User: The target is a DNA-binding protein with this sequence: MATQAFDRTPQAPAESPDNKPYFDGCREGKLILGKCKDTGKVFHYPRHVSPFTLSNNVEFVEAKGTGEIYSWSVARGKEPFCVAYVKLDEGPIMLTNIIECDLDALACGQKVKVKFRATEGDGAPVPMFVLA

The starting antibody Fv has these heavy and light chains: VH: QVELVQSGAEVKKPGESLKISCKGSGYTFTNYNIGWVRQAPGKGLEWMGIINIYFGDTRYSPSFQGQVTISADKSISTAYLQWSSLKASDTAMYYCARILNEETMTIYAYWGQGTLVTVSS VL: DIALTQPASVSGSPGQSITISCTGTSSDVGNLVFVSWYQQHPGKAPKLMIYEVIMRASGVSNRFSGSKSGNTASLTISGLQAEDEADYYCSSEINFGGRMVFGGGTKLTVL

Co-folded model of the target and the binder:
């Protein structure tokens, strides 16, 4: 029997000066990654510190917003939903939700595309993923 | 097999200097950050700081900034924690730990056995 | 600054389930995407059990699971066994600046 993902309004994220580039991007419908200028490697979540060097030599770049399901788990109950790791085409793996889907039909390797979800109040929208 | 082997226990007096070591093996030493964690007797874990081995950059907890020096010698796959002038309050167990994978910053999957430092008159 | 609050102790009987909480004291830890859990037996180094809120470390029993709700992350241990008796620490990266903090620790007693 098919189980449709429950459509709940996400909580507003906690915003701070350190994560401003990320959530500013979300407000523009853009998924922002960090890029280490010393190694050329990209990372999620974007930060002012490179996870590869511990230096501040970073810049912020827009991701394509596409990837594939790396792993997933379904919380069953009255309001079922999916928590997933998505491997972005750029390489980083991010923790997110797969929405607008049949929870019984999910599989690793399925192609996905980012869809930003409005959150409570004046909060930034957050990236979630739909099957592409 | 990833292994971190720390130097042996130390008994020191206040005002003395000390440098303890953490030797990594079973992996490419320069590819992974090493962190240092303090545990005073009967107390919880305190994160002290971290070093990127390849580039040499460090980050410290505010409580330890200026109090210790974290360093490494890539040629012998060894990280160090160093005091210029020990205090009695430095009495604790000190652990080194390696991050889980290259993409993680502060998730410590592999731990040394600890070095007990005792500072007393 | 940022603190992670854990209960000082919890207890349970063999075969039961218990949950240890880890609560952030400010909105800076409200996302809780870098929460990890460490187990420490007396006289031993800490062992990573859970990372990134829900991921089990290699070789960790599926009796250990992680979750979060709001500013609180939780470690759940099902089917308690005597060897689960230990201290448990949560940790989180603070301010996305490459620094981290441990919670104060929780002593788990198996009765």
């Amino acid at each position: 029997m098919a189980t449709q993902a429950f459509d709940r309004t996400p909580q507003a994220p906690a915003e701070s000066p350190d994560n401003k580039p990320y959530f500013d991007g979300c407000r523009e419908g853009k998924l922002i990654l960090g890029k280490c200028k010393d190694t050329g490697k990209v990372f999620h979540y974007p930060r002012h510190v490179s996870p590869f060097t511990l230096s501040n030599n970073v810049e912020f770049v827009e991701a394509k917003g596409t990837g594939e399901i790396y792993s997933w788990s379904v919380a069953r109950g009255k309001e079922p939903f999916c928590v997933a790791y998505v491997k972005l085409d750029e390489g980083p793996i991010m923790l997110t939700n797969i929405i607008e889907c049949d929870l019984d039909a999910l599989a690793c390797g399925q192609k996905v595309k980012v869809k930003f979800r409005a959150t409570e109040g004046d909060g930034a929208p957050v990236p979630m993923f739909v099957l592409a | 097999q990833v292994e971190l082997v720390q130097s042996g226990a130390e008994v020191k007096k206040p005002g003395e200097s000390l440098k303890i070591s953490c030797k990594g093996s079973g992996y490419t030493f320069t590819n992974y950050n090493i962190g240092w964690v303090r545990q005073a007797p009967g107390k919880g874990l305190e994160w002290m700081g971290i070093i990127n081995i390849y580039f040499g950059d460090t980050r410290y907890s505010p409580s330890f900034q200026g109090q210790v020096t974290i360093s490494a010698d890539k040629s012998i796959s060894t990280a160090y924690l160093q005091w210029s002038s020990l205090k009695a309050s430095d009495t604790a167990m000190y652990y080194c730990a390696r991050i889980l994978n290259e993409e993680t910053m502060t998730i410590y999957a592999y731990w040394g056995q600890g070095t007990l430092v005792t500072v007393s008159s | 600054d940022i603190a992670l609050t854990q209960p000082a102790s919890v207890s349970g009987s063999p075969g039961q389930s218990i949950t240890i909480s880890c609560t952030g004291t400010s909105s800076d830890v409200g996302n809780l995407v870098f929460v990890s859990w460490y187990q420490q037996h007396p006289g031993k180094a800490p062992k990573l059990m859970i990372y990134e809120v829900i991921m089990r470390a290699s070789g960790v029993s599926n009796r250990f699971s992680g979750s979060k709700s709001g500013n609180t992350a939780s470690l759940t241990i099902s089917g308690l066994q005597a060897e689960d008796e230990a201290d448990y620490y949560c940790s989180s990266e603070i301010n996305f600046g490459g620094r981290m903090v441990f919670g104060g620790g929780t002593k788990l007693t198996v009765l």

Where does it sit on the target?

Expert: The heavy chain mainly covers a target loop from Arg47 to Asn56. The light chain meets target Tyr45 and Arg47, along with Asn19 in a helix and Tyr85 in a strand. Numbering runs sequentially along each chain, without an antibody scheme. All structures here are modelled, and binding effects are predicted from them rather than measured.

User: What happens with heavy Arg59 to Leu and heavy Met105 to Gly?

Expert: This variant underperforms the starting design in silico. Arg59, in CDR-H2, lies against target Val49 and hydrogen bonds to Asn56 and the Leu54 backbone. Met105, in CDR-H3, covers target Arg47, Val49, Pro51 and Leu54. The variant cannot be placed reliably, and either shortened side chain could be responsible.

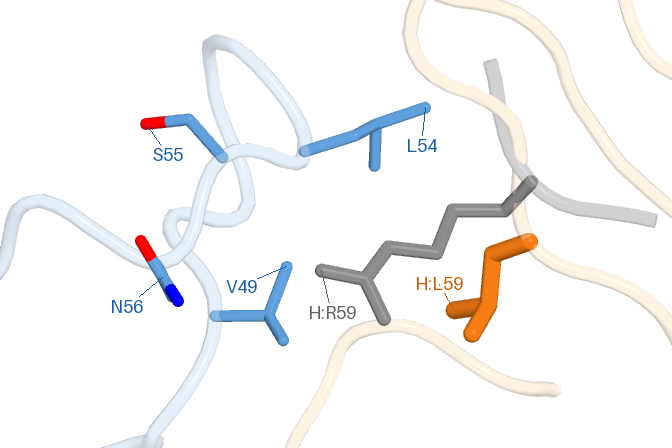
Heavy Arg59 to Leu, with the old side chain gray, the new one orange, and target Val49, Leu54, Ser55 and Asn56 blue. Dashes in these pictures mark polar contacts in a single prediction; some don't hold up in repeat predictions, and the text doesn't count them.

User: And heavy Asn33 to Val with heavy Ile51 to Leu?

Expert: In silico, the pair underperforms the parent sequence, meaning the best design so far. Asn33 in CDR-H1 grazes target Pro51 and Leu54, and Ile51 in CDR-H2 grazes Leu54. These faint contacts explain little, and the new arrangement is uncertain.

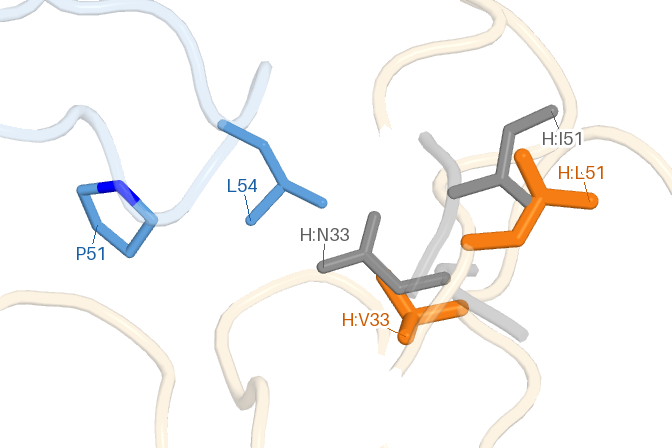
Heavy Asn33 to Val and Ile51 to Leu, beside target Pro51 and Leu54.

User: How about heavy Glu103 to Met?

Expert: It roughly matches the parent sequence in silico and is not kept. This CDR-H3 residue still rests against target Phe52 and now reaches Pro92, while light Asn31 gains contact with target Ala14. The extra contact brings no clear predicted benefit.

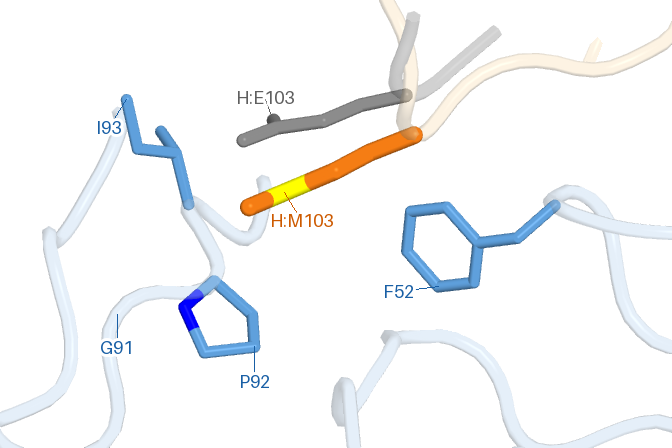
Heavy Glu103 to Met, with target Phe52, Gly91, Pro92 and Ile93.

User: What does light Glu93 to Ser do?

Expert: The change underperforms in silico. Glu93, in CDR-L3, forms a salt bridge with target Arg47. Serine is short and uncharged, so it probably leaves that arginine without its partner, although the variant has no dependable model.

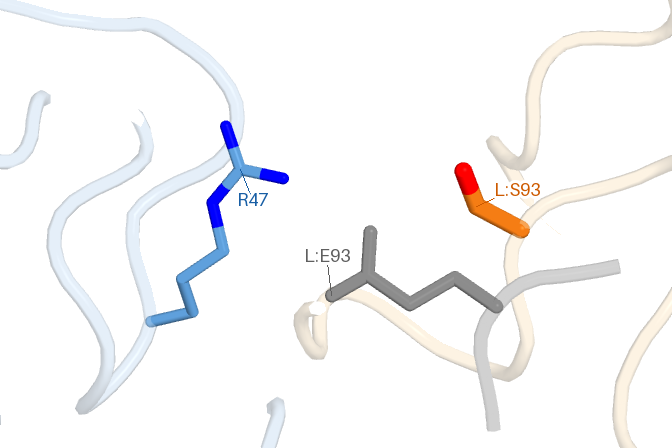
Light Glu93 to Ser, next to target Arg47.

User: And light Gly97 to Ser?

Expert: It outperforms the parent sequence by a wide margin in silico and is carried forward. Glycine at this CDR-L3 position brushes target Val49, and serine brushes Asp18 as well. Elsewhere, heavy Asn33 gains a hydrogen bond to the target Pro51 backbone and contact with Leu54, while light Phe34 loses contact with target Arg47. Serine's own contacts seem too slight to explain the gain. Being less flexible than glycine, it may steady the loop and shift how the antibody sits.

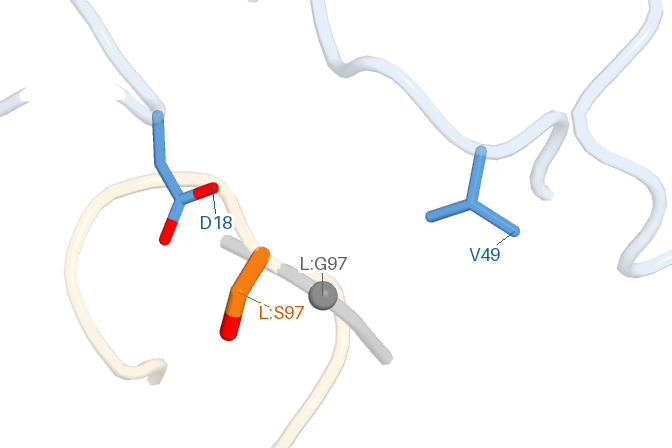
Light Gly97 to Ser, with target Asp18 and Val49.

User: What about heavy Glu103 to His with light Asn31 to Met?

Expert: Together they underperform in silico. Histidine keeps the glutamate's contact with target Phe52. Light residue 31, in CDR-L1, trades target Pro13 for Phe23, and heavy Asp57 picks up target Ser55. Nothing in these contacts clearly explains the decline or singles out either change.

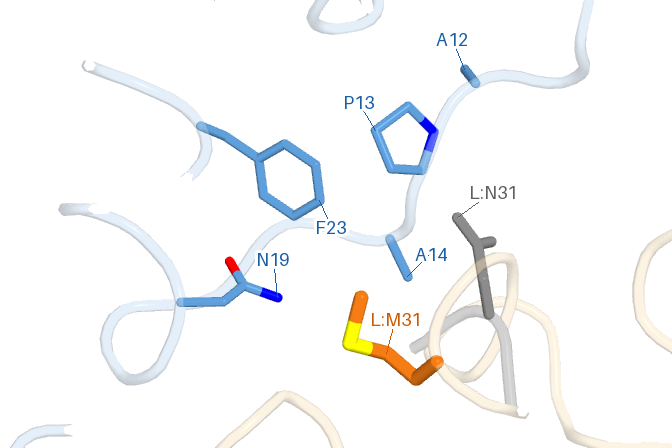
Light Asn31 to Met, among target Ala12, Pro13, Ala14, Asn19 and Phe23.

User: How do heavy Phe55 to Tyr and light Val33 to Ile fare?

Expert: This variant outperforms in silico and becomes the parent sequence. In CDR-H2, Phe55 rests against target Thr53, whereas tyrosine also reaches Thr39. In CDR-L1, isoleucine keeps valine's contact with target Tyr45. A hydroxyl may suit the polar threonines, and a larger aliphatic group may cover the tyrosine ring better, but neither change is tested alone.

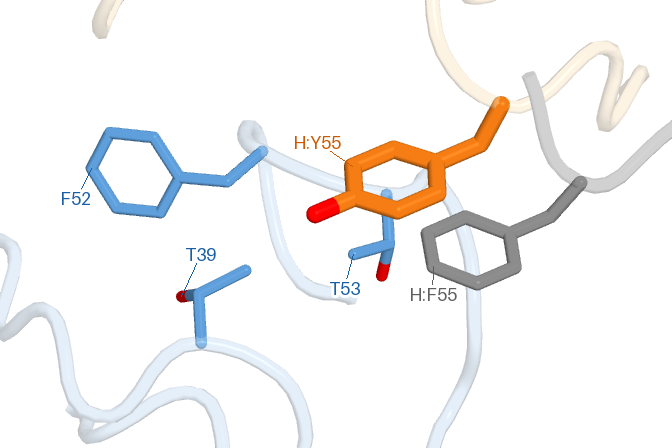
Heavy Phe55 to Tyr, with target Thr39, Phe52 and Thr53.

User: What comes of heavy Asn52 to Tyr?

Expert: It underperforms severely in silico. Asn52, in CDR-H2, hydrogen bonds to the backbone of target Phe52 and nestles against Thr53 and Leu54. No trustworthy placement emerges for the variant. A bulky ring probably cannot fit where the small amide approaches the backbone.

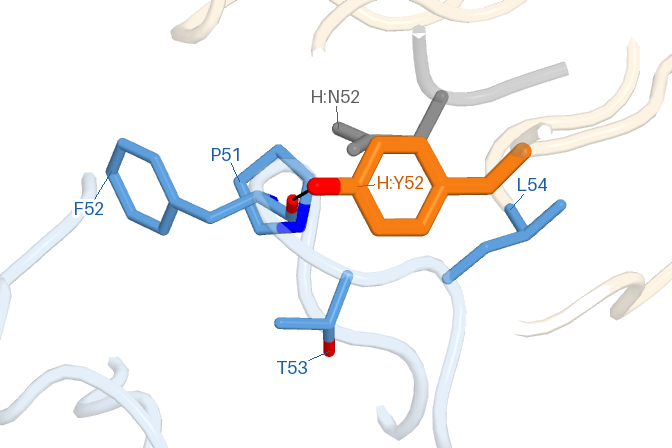
Heavy Asn52 to Tyr, beside target Pro51 through Leu54.

User: And light Ser97 to Ile?

Expert: Isoleucine underperforms serine in silico. It skims target Asp18 and Val49, where serine in the current parent sequence skims only Val49, and light Glu52 loses its hydrogen bond to target Tyr85. A branched hydrophobic side chain may nudge the light chain away from its preferred position.

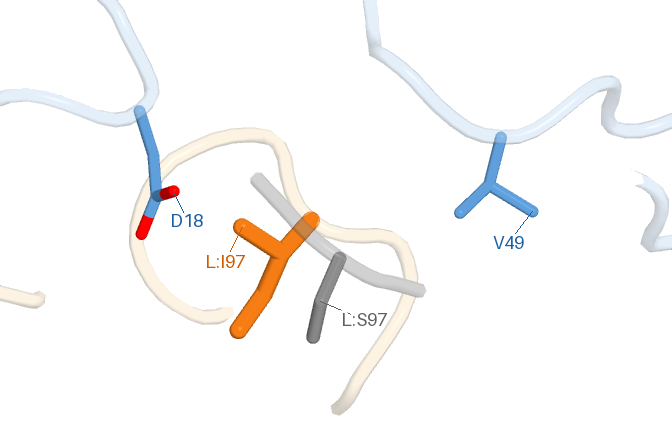
Light Ser97 to Ile, with target Asp18 and Val49.

User: What about light Met55 to Phe?

Expert: In silico, this underperforms the parent sequence. Met55, in CDR-L2, lies against target Tyr85 and Leu95. Phenylalanine keeps Tyr85 but exchanges Leu95 for Ser71. The flexible methionine may follow this hydrophobic strand surface better than a rigid ring can.

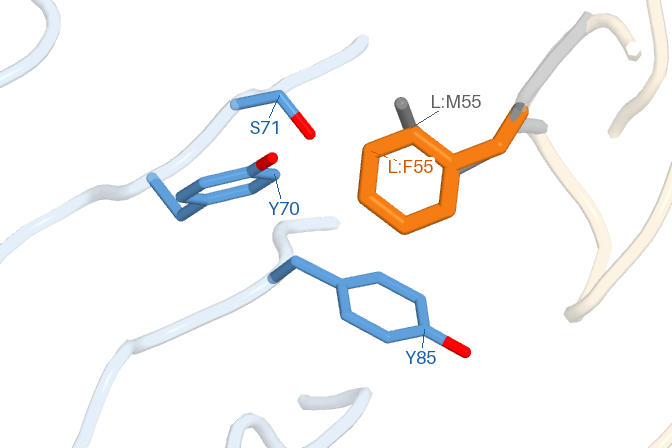
Light Met55 to Phe near target Tyr70, Ser71 and Tyr85, with the old binder laid onto the new pose.

User: How about light Glu52 to Pro with light Ser97 to Pro?

Expert: The pair underperforms by a large margin in silico. Glu52, in CDR-L2, hydrogen bonds to target Tyr85, and proline does so through its backbone. Pro97 sits more closely against target Val49 than serine does, and light Val53 gains contact with target Leu95. The contacts do not explain the loss, though either proline could strain its loop.

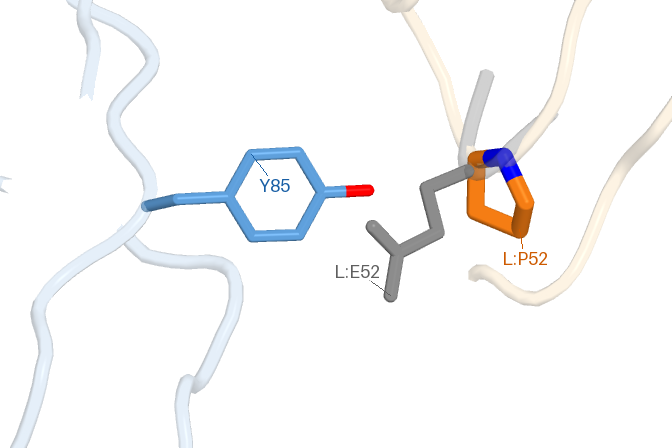
Light Glu52 to Pro near target Tyr85, with the old binder laid onto the new pose.

User: What does heavy Arg59 to Thr do?

Expert: Threonine greatly underperforms arginine in silico. Arg59 lies along target Val49 and Leu54 and hydrogen bonds to Asn56 and the Leu54 backbone. Threonine loses those bonds and only grazes Val49 and Leu54, suggesting that this position needs a long reach.

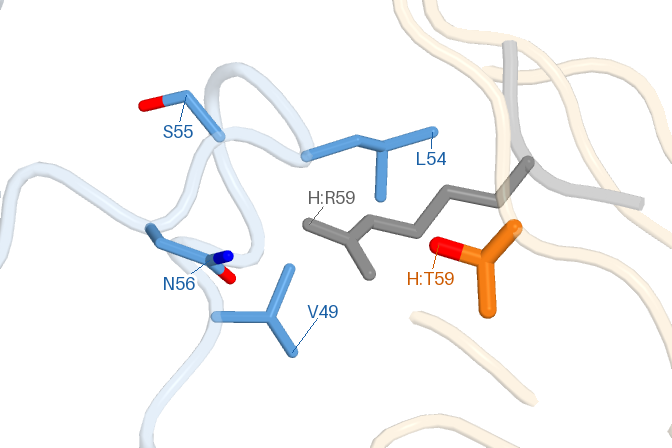
Heavy Arg59 to Thr, with target Val49, Leu54, Ser55 and Asn56.

User: And heavy Asn52 to Leu with light Phe34 to Gln?

Expert: This variant underperforms sharply in silico, and its placement is unresolved. Leucine lacks the amide with which Asn52 bonds to the target Phe52 backbone. Glutamine removes the CDR-L1 ring that rests against target Tyr45. Either loss, or both, could be the cause.

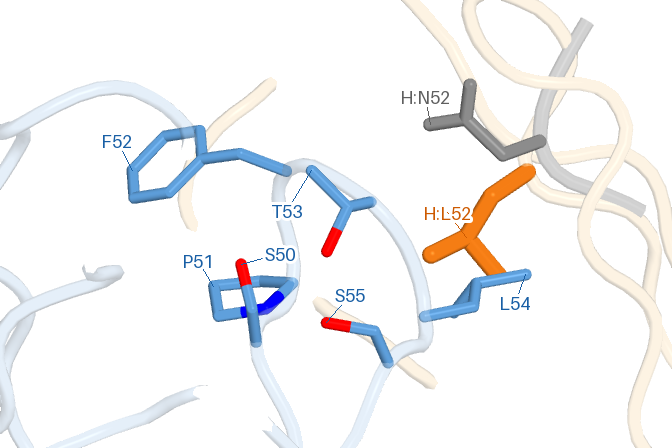
Heavy Asn52 to Leu beside target Ser50 through Ser55, with the variant laid onto the earlier design's pose.

User: What happens with light Glu93 to Thr?

Expert: It underperforms heavily in silico, with no reliable model of the complex. Like serine, threonine has neither the length nor the charge for the salt bridge to target Arg47. Both results point to that pairing as important for predicted binding.

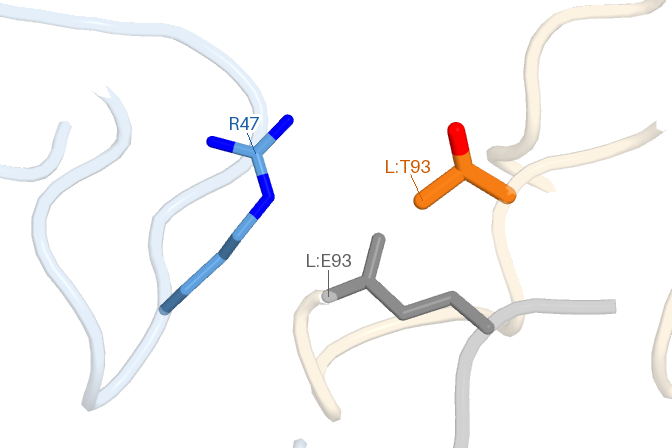
Light Glu93 to Thr, next to target Arg47.

User: How do heavy Ile50 to Trp and light Gly30 to Thr fare?

Expert: In silico they underperform the parent sequence by a wide margin. Ile50, in CDR-H2, sits against target Leu54, while Gly30, in CDR-L1, just reaches target Ala14. The new contacts are uncertain. Tryptophan may crowd the leucine, or threonine may distort a turn that suits glycine.

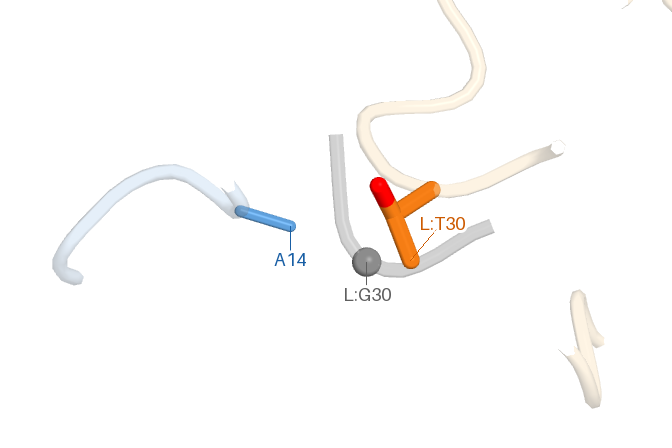
Light Gly30 to Thr, beside target Ala14.

User: What about heavy Ile51 to Phe with light Ser27 to Leu?

Expert: The variant is about level in silico, so the parent sequence stays. Heavy residue 51 only brushes target Leu54 either way. In CDR-L1, Ser27 rests against target Ala14, whereas leucine makes glancing contact with Ala14 and Glu15. Both positions seem peripheral enough to accept these larger side chains.

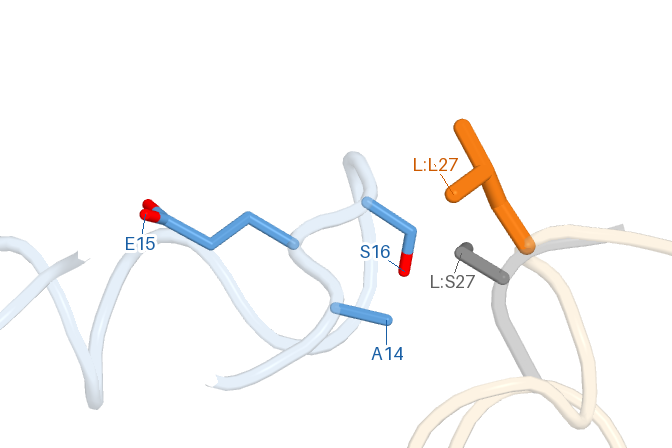
Light Ser27 to Leu, with target Ala14, Glu15 and Ser16.

User: And heavy Asp57 to Asn with heavy Ile107 to Thr?

Expert: This pair outperforms in silico, and both changes are kept. In CDR-H2, Asn57 retains aspartate's contact with target Leu54 and adds a hydrogen bond to the Thr53 backbone, plausibly because an amide can donate one where a carboxylate cannot. Residue 107, in CDR-H3, has no consistent target contact before or after, but could contribute indirectly.

Elsewhere, light Glu52 gains a backbone hydrogen bond to target Tyr85, light Ile54 meets that same tyrosine, and light Val53 meets target Leu95. Heavy Arg59 loses its hydrogen bonds to target Leu54 and Asn56, so its packing may matter more than those bonds.

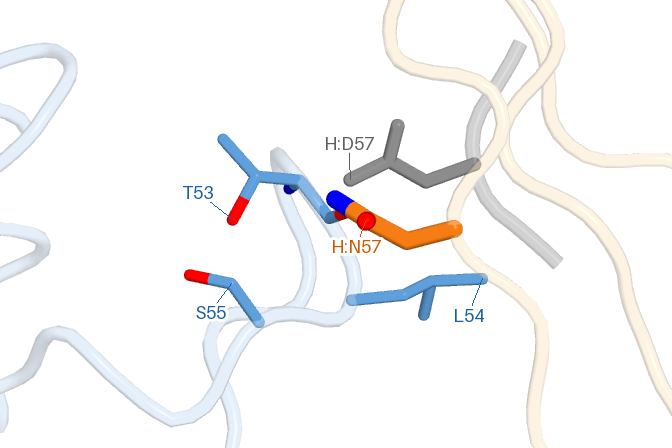
Heavy Asp57 to Asn, with target Thr53, Leu54 and Ser55.

User: Which design is best overall?

Expert: The best combines heavy Phe55 to Tyr, Asp57 to Asn and Ile107 to Thr with light Val33 to Ile and Gly97 to Ser. It far outperforms the starting design in silico, and its interface is predicted with confidence.

Its sequence is: VH: QVELVQSGAEVKKPGESLKISCKGSGYTFTNYNIGWVRQAPGKGLEWMGIINIYYGNTRYSPSFQGQVTISADKSISTAYLQWSSLKASDTAMYYCARILNEETMTTYAYWGQGTLVTVSS VL: DIALTQPASVSGSPGQSITISCTGTSSDVGNLIFVSWYQQHPGKAPKLMIYEVIMRASGVSNRFSGSKSGNTASLTISGLQAEDEADYYCSSEINFSGRMVFGGGTKLTVL

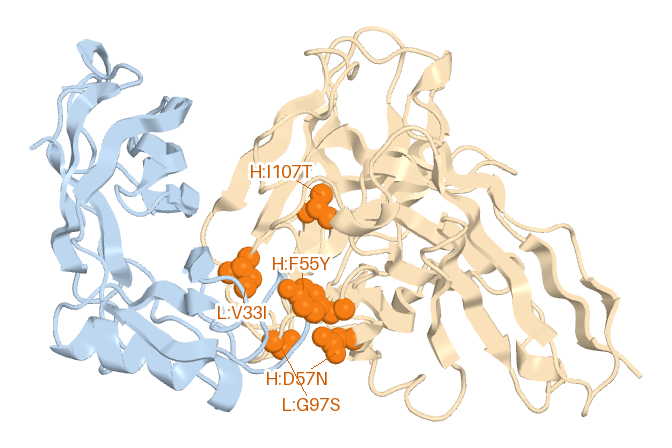
The whole final complex, with the target pale blue, the binder pale orange, and side chains that differ from the start as orange spheres.

User: What does this target want from a binder?

Expert: The predictions favor a close fit around the target loop from Tyr45 to Leu54. Single changes give the clearest support to an acidic light Glu93 opposite target Arg47, a compact amide at heavy 52 for the target Phe52 backbone, and a long heavy Arg59 across target Val49 and Leu54. In the final model, heavy Asn33 and Asn57 also bond to that loop's backbone, while heavy Ile50, Tyr55 and Met105 supply packing. Hydrophobic light Ile33, Phe34 and Phe96 surround target Tyr45.

Beyond that core, the predictions favor a small serine at light 97 and a flexible methionine at light 55, where CDR-L2 covers target Tyr85 and Leu95. They argue against short neutral residues at light 93, shortening heavy 59, an aromatic ring at heavy 52 or light 55, isoleucine at light 97, and paired prolines at light 52 and 97.